# Substitutions in a minibinder against a cellobiose-specific PTS IIA component

The target is the cellobiose-specific IIA component of the PTS system, from Bacilli.

Target sequence: MNSEQAIFEIIANAGDARDLTYQALDQVAEGNIEKAFELVEQAEKTMDQAHNAQTKLIQQEIQGEKVDGSLLMVHAQDHLMTAISEHQMVKRMLPIFKKLMKAEAK

Starting binder, 93 residues: STPEEREIRGEIARKEQRLAEVIAEINGDPERGALLARLIVRKLGAGVLTDPDATREKILAPYRDGFPEPVKAVIAEIVDTYLRLREAIRRSR

Predicted structure:
């Protein structure tokens, strides 16, 4: 996989992780808290793939001749950082939502 | 933020500059060195500061193989400094 393809894969995986993260919120709204936890875990695995791909590109850029695409790499990191932030927010909210759903059922 | 937190953030900034210099020595390109150091440091900070359960080992794992030793050494210092920052933030709550 060349560096440009890898950069686009980072963006795609970050987007997939974001989709899964928001699907988890949708599941909370429908009362399916356990499914929401599963989707957040799946989002984390997808983000890990994007993290690993970016790290390998950085390693290559450190030791190799510069490839045209530095602006695209910055753009890809912005997508990844957004996905990380949203994922961590939802991951911390799920236990709170679970507590509130239990309190409301009583 | 506290004076301690601001001091630790200053340490991170200086270590980012040192990371950029180490990378520039390897690839001969100061602008690329600065860019790559910034990308690494932003990702390290996010890993440590947004996940209170993230361990040193988890954060360092992606850099374990294939990175030049001088680069890994500075990365490890930056992670340790971010872990100190996370602890300082926790104490101020």
């Amino acid at each position: 996989m060349n560096s440009e393809q890898a950069i686009f894969e980072i963006i795609a995986n970050a987007g997939d992780a974001r989709d899964l993260t928001y699907q988890a919120l949708d599941q909370v709204a429908e009362g399916n808290i356990e499914k929401a936890f599963e989707l957040v875990e799946q989002a984390e695995k997808t983000m890990d793939q994007a993290h690993n791909a970016q790290t390998k590109l950085i390693q290559q850029e450190i030791q190799g001749e510069k490839v045209d695409g530095s602006l695209l790499m910055v753009h890809a990191q912005d997508h990844l950082m957004t996905a990380i932030s949203e994922h961590q927010m939802v991951k911390r909210m799920l236990p709170i939502f679970k507590k509130l759903m239990k309190a409301e059922a009583k | 933020s506290t004076p301690e937190e601001r001091e630790i953030r200053g340490e991170i900034a200086r270590k980012e500059q040192r990371l950029a210099e180490v990378i520039a020595e390897i690839n001969g390109d100061p602008e690329r060195g600065a860019l790559l150091a910034r990308l690494i440091v932003r990702k390290l900070g996010a890993g440590v500061l947004t996940d209170p359960d993230a361990t040193r080992e988890k954060i360092l794992a992606p850099y374990r193989d294939g990175f030049p030793e001088p680069v890994k050494a500075v990365i490890a210092e930056i992670v340790d400094t971010y872990l100190r920052l996370r602890e300082a933030i926790r104490r101020s709550r």

All structures, and all verdicts on whether binding rises, falls or holds, are computed rather than measured.

## p.Leu36Asn and p.Arg42Ile

Q: Does the candidate with p.Leu36Asn and p.Arg42Ile bind more tightly than the starting design?

A: No; predicted binding is far weaker, with no reliable docking. In binder helix 2, Leu36 rests against target Glu61 and Ile62, while Arg42 hydrogen-bonds to target Gln77 and forms a salt bridge with Asp78. Losing either the nonpolar cover or the charge could be responsible. The starting binder remains the working design.

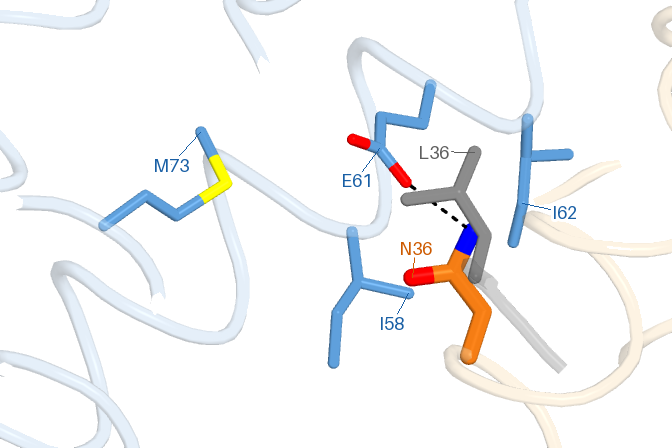
Binder p.Leu36Asn near target Glu61 and Ile62, with the old side chain gray, the new one orange and target residues blue. Each close-up shows one of several predicted models, with close polar atoms joined by dashes; the discussion ignores those that don't recur across predictions.

## p.Ile26Ser

Q: How does p.Ile26Ser rate as a modification?

A: Harmful, most likely: predicted binding falls and the pose becomes uncertain. Ile26, in binder helix 1, leans on target Ile62, a hydrocarbon side chain that may be a poor neighbour for serine's hydroxyl.

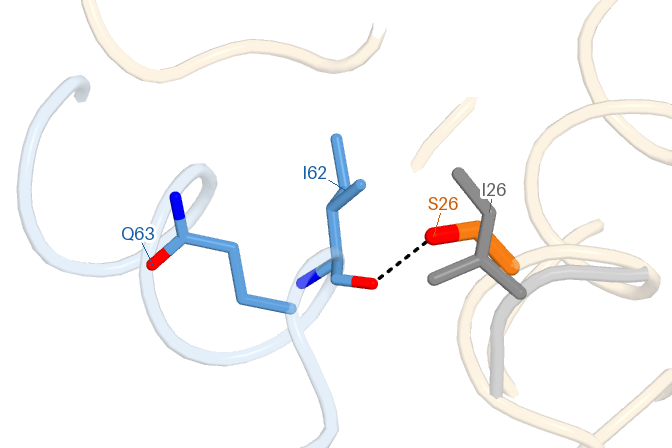
Binder p.Ile26Ser near target Ile62 and Gln63.

## p.Ile40Lys

Q: Suppose p.Ile40Lys is introduced. What happens to binding?

A: Predicted binding decreases sharply, and no dependable complex emerges. Ile40, in binder helix 2, meets target Ile58. Lysine probably pays heavily for bringing a charge into this hydrophobic contact.

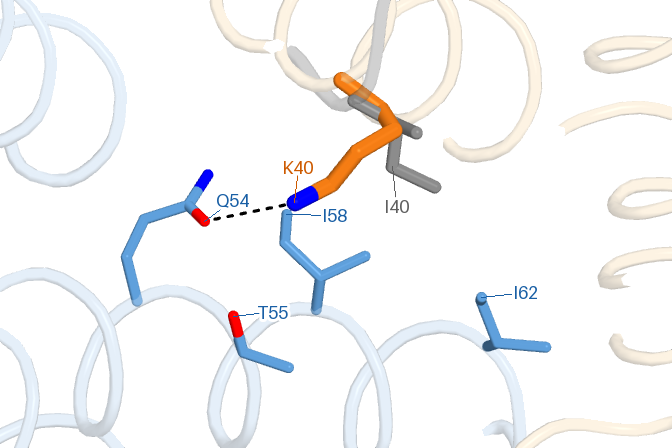
Binder p.Ile40Lys near target Thr55, Ile58 and Ile62.

## p.Arg42Met and p.Asp65Leu

Q: Up, down or flat: binding after p.Arg42Met and p.Asp65Leu?

A: Far down, by prediction, without a settled pose. Methionine cannot reproduce binder Arg42's salt bridge to target Asp78, and binder loop residue Asp65 only grazes target Gln59. The lost bridge is the more obvious suspect, but neither substitution is isolated.

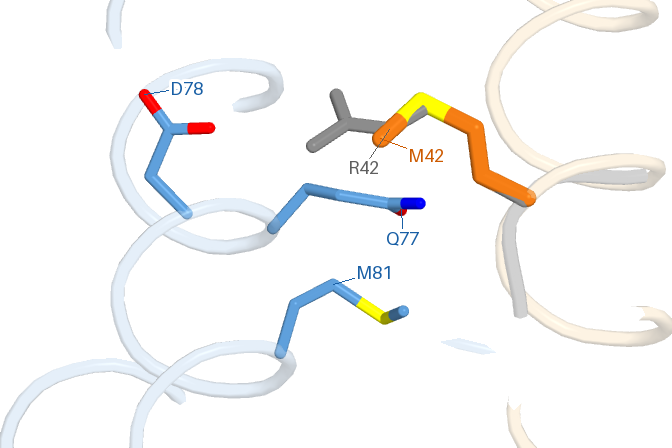
Binder p.Arg42Met near target Gln77, Asp78 and Met81.

## p.Ile26Ala

Q: Does p.Ile26Ala leave the target more firmly bound?

A: No, about as firmly in the prediction. Binder Ala26 hardly reaches target Ile62, but neighbouring binder Asn27 now contacts it. This suggests that serine's trouble was polarity more than size. The working design keeps Ile26.

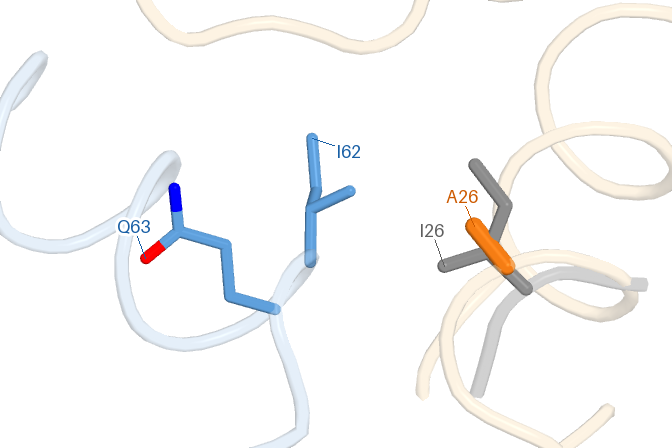
Binder p.Ile26Ala near target Ile62 and Gln63.

## p.Leu39Ile and p.Pro68Ile

Q: Do p.Leu39Ile and p.Pro68Ile compromise recognition of the target?

A: Yes, severely, according to the prediction, which finds no convincing placement. Leu39, in binder helix 2, lies against target Met73 and Gln77; binder loop residue Pro68 touches target Ile62 and Gln63. Isoleucine's early branching may fit badly, or the loop may need proline's rigidity.

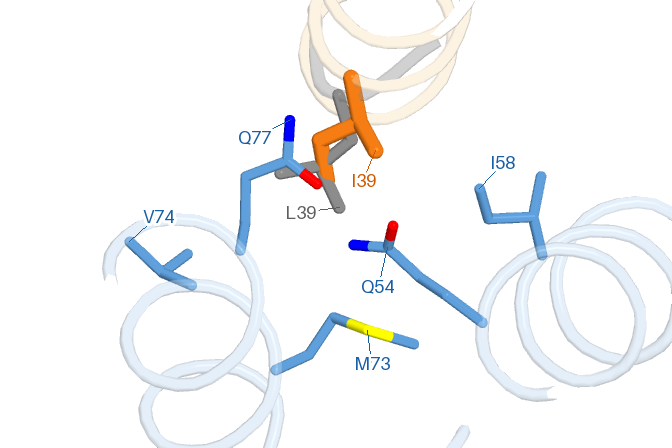
Binder p.Leu39Ile near target Met73, Val74 and Gln77.

## p.Leu39Met and p.Thr50Asn

Q: Does the candidate with p.Leu39Met and p.Thr50Asn bind more tightly than the working design?

A: Yes, it is predicted to bind more tightly. Flexible binder Met39 retains leucine's contacts with target Met73 and Gln77. Further along helix 2, binder Asn50 keeps a backbone hydrogen bond to target Arg92 but loses threonine's contact with Gln88. These contacts do not explain the gain or assign credit. Both substitutions enter the working design.

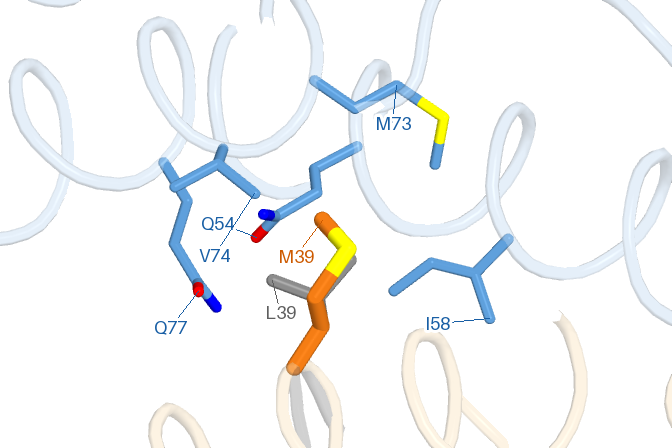
Binder p.Leu39Met near target Met73, Val74 and Gln77.

## p.Arg42Ile and p.Asn50Ile

Q: How do p.Arg42Ile and p.Asn50Ile rate together?

A: Harmful to predicted binding. Binder Ile42 keeps arginine's contact with target Met81 but forfeits the Asp78 salt bridge, while binder Ile50 adds contact with target Gln88. The added nonpolar surface may not repay the lost charge pair.

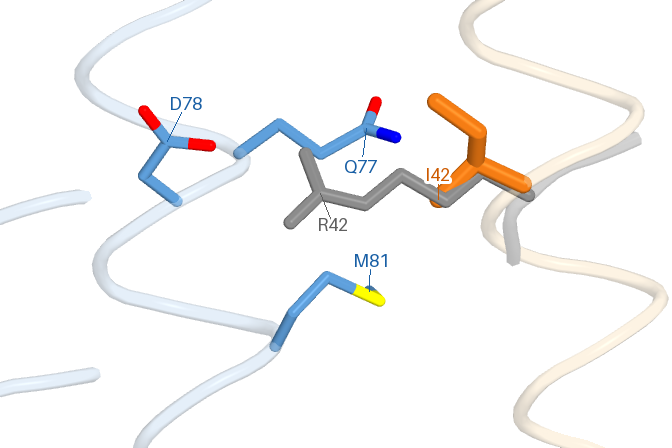
Binder p.Arg42Ile near target Gln77, Asp78 and Met81.

## p.Ile23Gln and p.Asp65Ser

Q: What happens to binding with p.Ile23Gln and p.Asp65Ser?

A: Predicted binding decreases greatly, leaving the docking unresolved. Ile23, in binder helix 1, covers target Ile62, a job that polar glutamine probably does poorly. Binder Asp65 bonds to target Gln59 through its backbone, which serine could also do, though its effect cannot be separated.

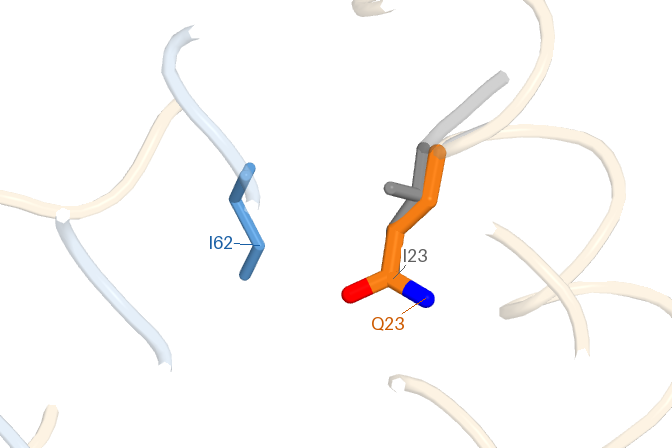
Binder p.Ile23Gln near target Ile62.

## p.Lys43Glu and p.Asn50Tyr

Q: Up, down or flat: binding after p.Lys43Glu and p.Asn50Tyr?

A: Roughly flat, as computed. In binder helix 2, Lys43 hydrogen-bonds to target Thr55 and the His51 backbone; glutamate bonds to His51 and Gln54 instead. Binder Tyr50 trades the bond to target Arg92 for contact with Ser85. Position 43 seems not to need a positive charge, although the effects could cancel. Neither substitution is kept.

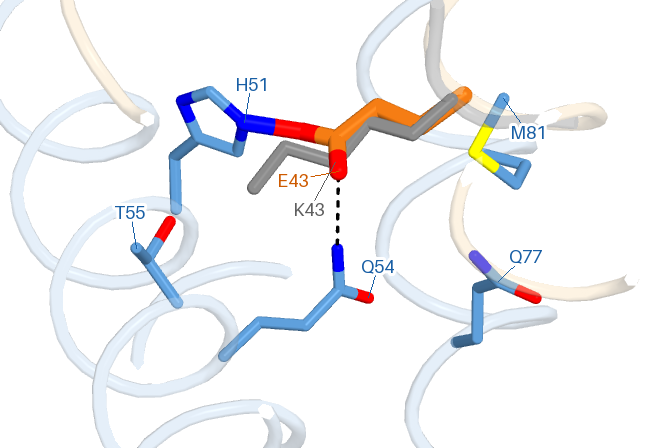
Binder p.Lys43Glu near target His51, Gln54 and Thr55.

## p.Gly47Leu

Q: Does p.Gly47Leu leave the target more firmly bound?

A: Yes, more firmly in the prediction. Gly47, in binder helix 2, makes no steady contact, whereas leucine reaches target His51. Binder Lys43 also gains a hydrogen bond to target Gln54. Leucine plausibly fills unused space and steadies the helix better than glycine. It joins the working design.

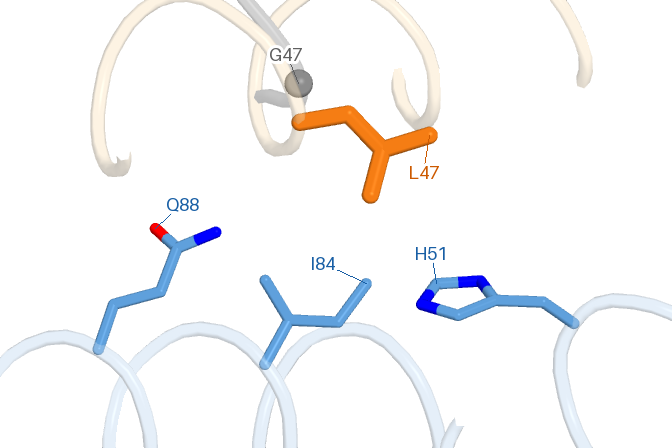
Binder p.Gly47Leu near target His51, Ile84 and Gln88.

## p.Arg32Leu

Q: Does p.Arg32Leu compromise recognition of the target?

A: Yes, predicted recognition is badly compromised, and the pose is unreliable. Arg32, in binder helix 2, forms a salt bridge with target Glu61 and a hydrogen bond with Ser70. Leucine can make neither, which points to arginine as an anchor.

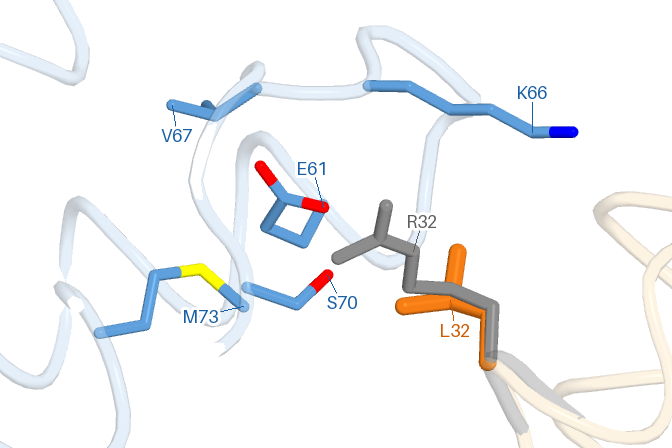
Binder p.Arg32Leu, laid onto the earlier design's pose, near target Glu61, Lys66 and Ser70.

## p.Leu36Arg and p.Ile40Val

Q: Does the candidate with p.Leu36Arg and p.Ile40Val bind more tightly than the working design?

A: No; predicted binding is weaker. Binder Arg36 gains a salt bridge to target Glu61 and a hydrogen bond to Ser70, but abandons leucine's contact with Ile62. Binder Val40 still meets target Ile58, which binder Met39 and Phe67 now leave. The new polar bonds may not offset thinner hydrophobic cover.

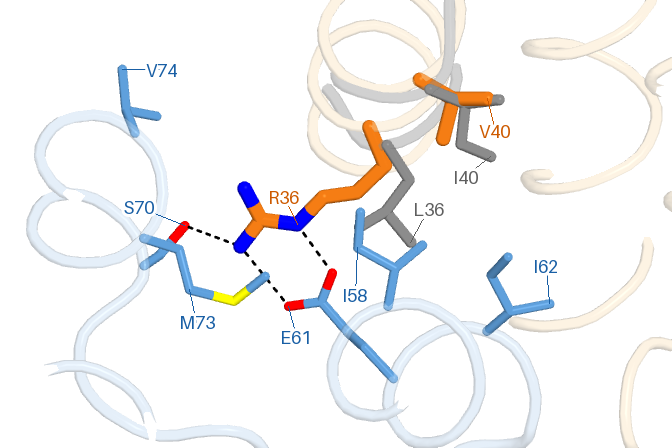
Binder p.Leu36Arg and p.Ile40Val near target Ile58, Glu61, Ile62 and Ser70.

## p.Ile26Trp and p.Ala46Thr

Q: How do p.Ile26Trp and p.Ala46Thr rate together?

A: Very harmful to predicted binding. Binder Trp26 still touches target Ile62, and Thr46, in binder helix 2, adds target Ile84 to alanine's contact with Met81. Binder Leu47, however, loses target His51. Either larger side chain might push the surfaces out of register.

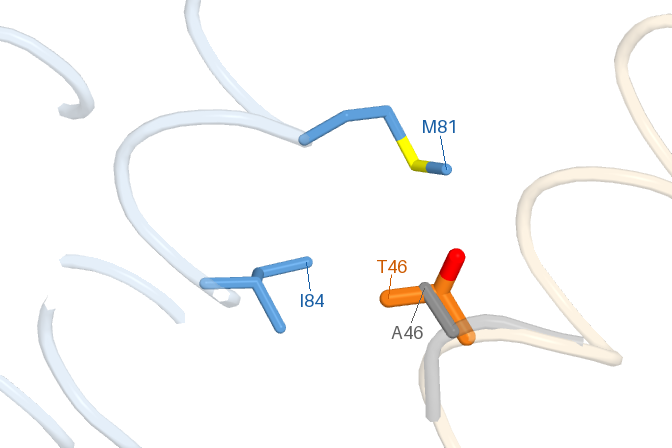
Binder p.Ala46Thr near target Met81 and Ile84.

## p.Leu36Trp and p.Met39Phe

Q: Suppose p.Leu36Trp and p.Met39Phe are introduced. What happens to binding?

A: Predicted binding decreases. Binder Trp36 spreads across target Leu57, Ile58, Glu61, Met73 and Gln77 but leaves Ile62; binder Phe39 gains target Val74 but loses Ile58 and the backbone bond to Gln77. Binder Arg42's bridge to target Asp78 also breaks. The rings may win local contact at the expense of overall fit.

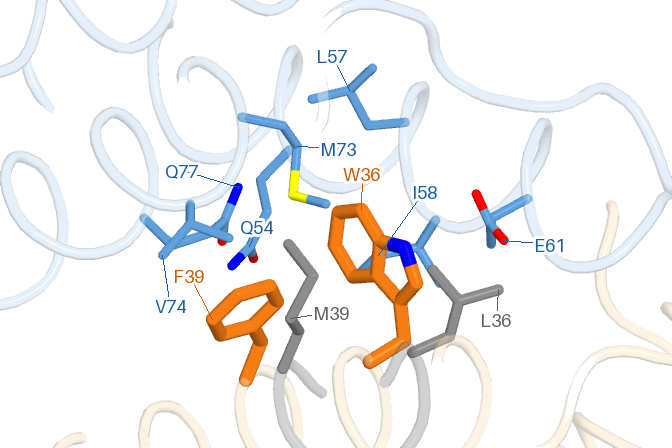
Binder p.Leu36Trp and p.Met39Phe near target Ile58, Met73 and Gln77.

## p.Arg32Ser and p.Lys43Tyr

Q: Up, down or flat: binding after p.Arg32Ser and p.Lys43Tyr?

A: Down, by prediction. Binder Ser32 scarcely reaches target Glu61, forfeiting the salt bridge. Binder Tyr43 bonds to target His51 and touches Leu80 and Ile84, but drops lysine's bonds to Gln54 and Thr55. Given p.Arg32Leu, losing arginine is a likely cause; tyrosine's share is unknown.

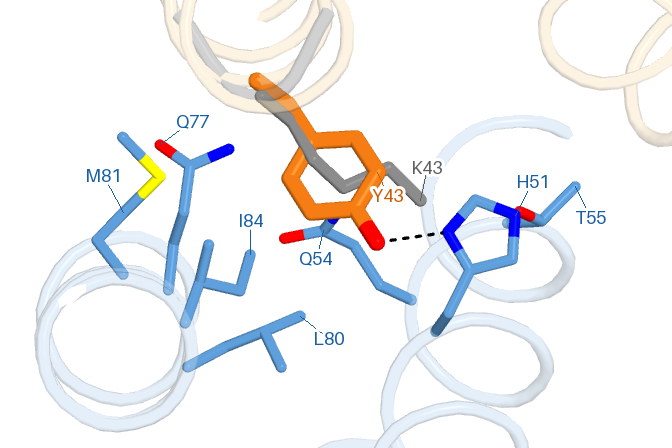
Binder p.Lys43Tyr near target His51, Leu80 and Ile84.

## p.Asp53Glu

Q: Does p.Asp53Glu leave the target more firmly bound?

A: No, predicted binding is essentially unchanged. Binder loop residue Asp53 only brushes target Lys91, and the longer glutamate finds no lasting partner. Nearby opposite charges need not pair. The working design keeps Asp53.

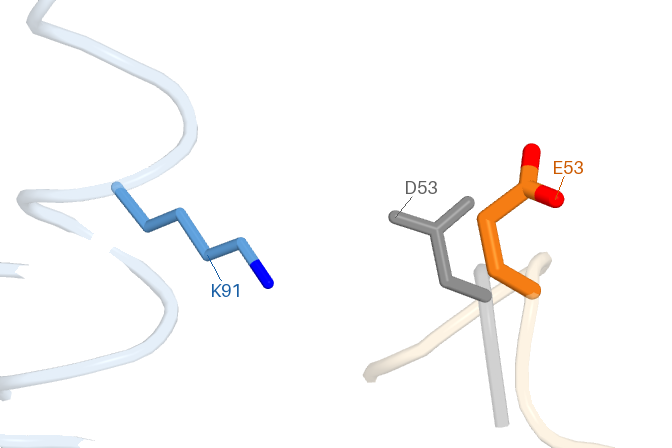
Binder p.Asp53Glu near target Lys91.

## p.Ile23Tyr

Q: Does p.Ile23Tyr compromise recognition of the target?

A: Yes, predicted recognition suffers greatly. Binder Tyr23 still contacts target Ile62, but binder Leu36 loses that residue, Met39 loses target Ile58, and Arg42 loses its bridge to target Asp78. The bulky ring probably dislodges helix 2 from its best position.

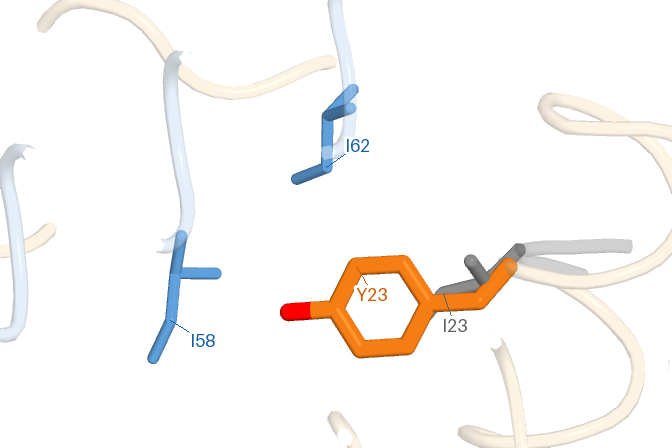
Binder p.Ile23Tyr near target Ile58 and Ile62.

## p.Lys43Thr

Q: Does the p.Lys43Thr candidate bind more tightly than the working design?

A: Yes, it is predicted to bind more tightly. Binder Thr43 keeps contact with target His51 and a hydrogen bond to Gln54, gives up Thr55, and gains contact with Met81 and a bond to Gln77. Binder Leu47 shifts from target His51 to Ile84. Compact threonine, with a hydroxyl and a methyl, seems to suit this mixed polar and nonpolar site. It enters the working design.

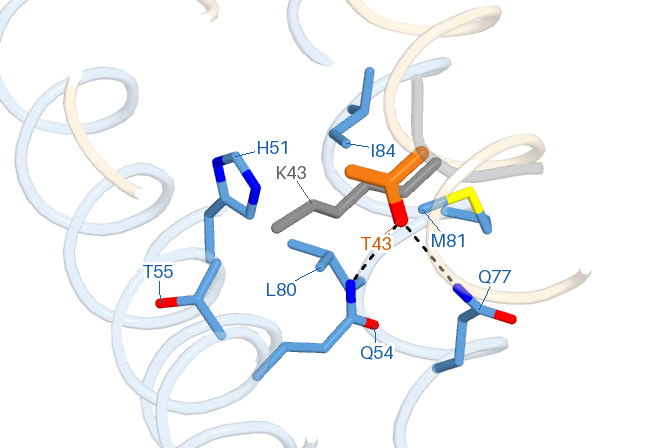
Binder p.Lys43Thr near target His51, Gln54, Gln77 and Met81.

## What the target wants from a binder

The best design carries p.Leu39Met, p.Lys43Thr, p.Gly47Leu and p.Thr50Asn. It is predicted to bind far better than the start, with a confidently modelled interface.

Final sequence: STPEEREIRGEIARKEQRLAEVIAEINGDPERGALLARMIVRTLGALVLNDPDATREKILAPYRDGFPEPVKAVIAEIVDTYLRLREAIRRSR

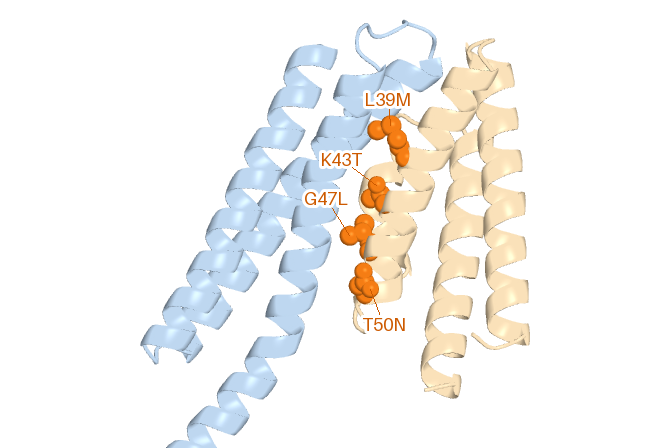
The final complex, with the target pale blue, the binder pale orange and side chains that differ from the start shown as orange spheres.

The predictions favor moderately sized nonpolar side chains around target Ile58 and Ile62. Binder Ile23, Leu36 and Ile40 supply this cover, joined by Phe67 and Pro68, while position 26 accepts isoleucine or alanine.

They also favor binder Arg32 paired with target Glu61 and Arg42 with target Asp78, although the evidence for Arg42 comes only from combined substitutions. Along the rest of binder helix 2, they favor small, polar Thr43 by target Gln54 and Gln77, and nonpolar Leu47 against target Ile84. Binder Met39, by target Met73, and Asn50, by target Gln88, are supported as a pair.

The things to avoid, by these predictions, are removing either arginine and putting polar, charged or bulky aromatic side chains against target Ile58 and Ile62. A new contact seems worth little if it disturbs the fit of the rest.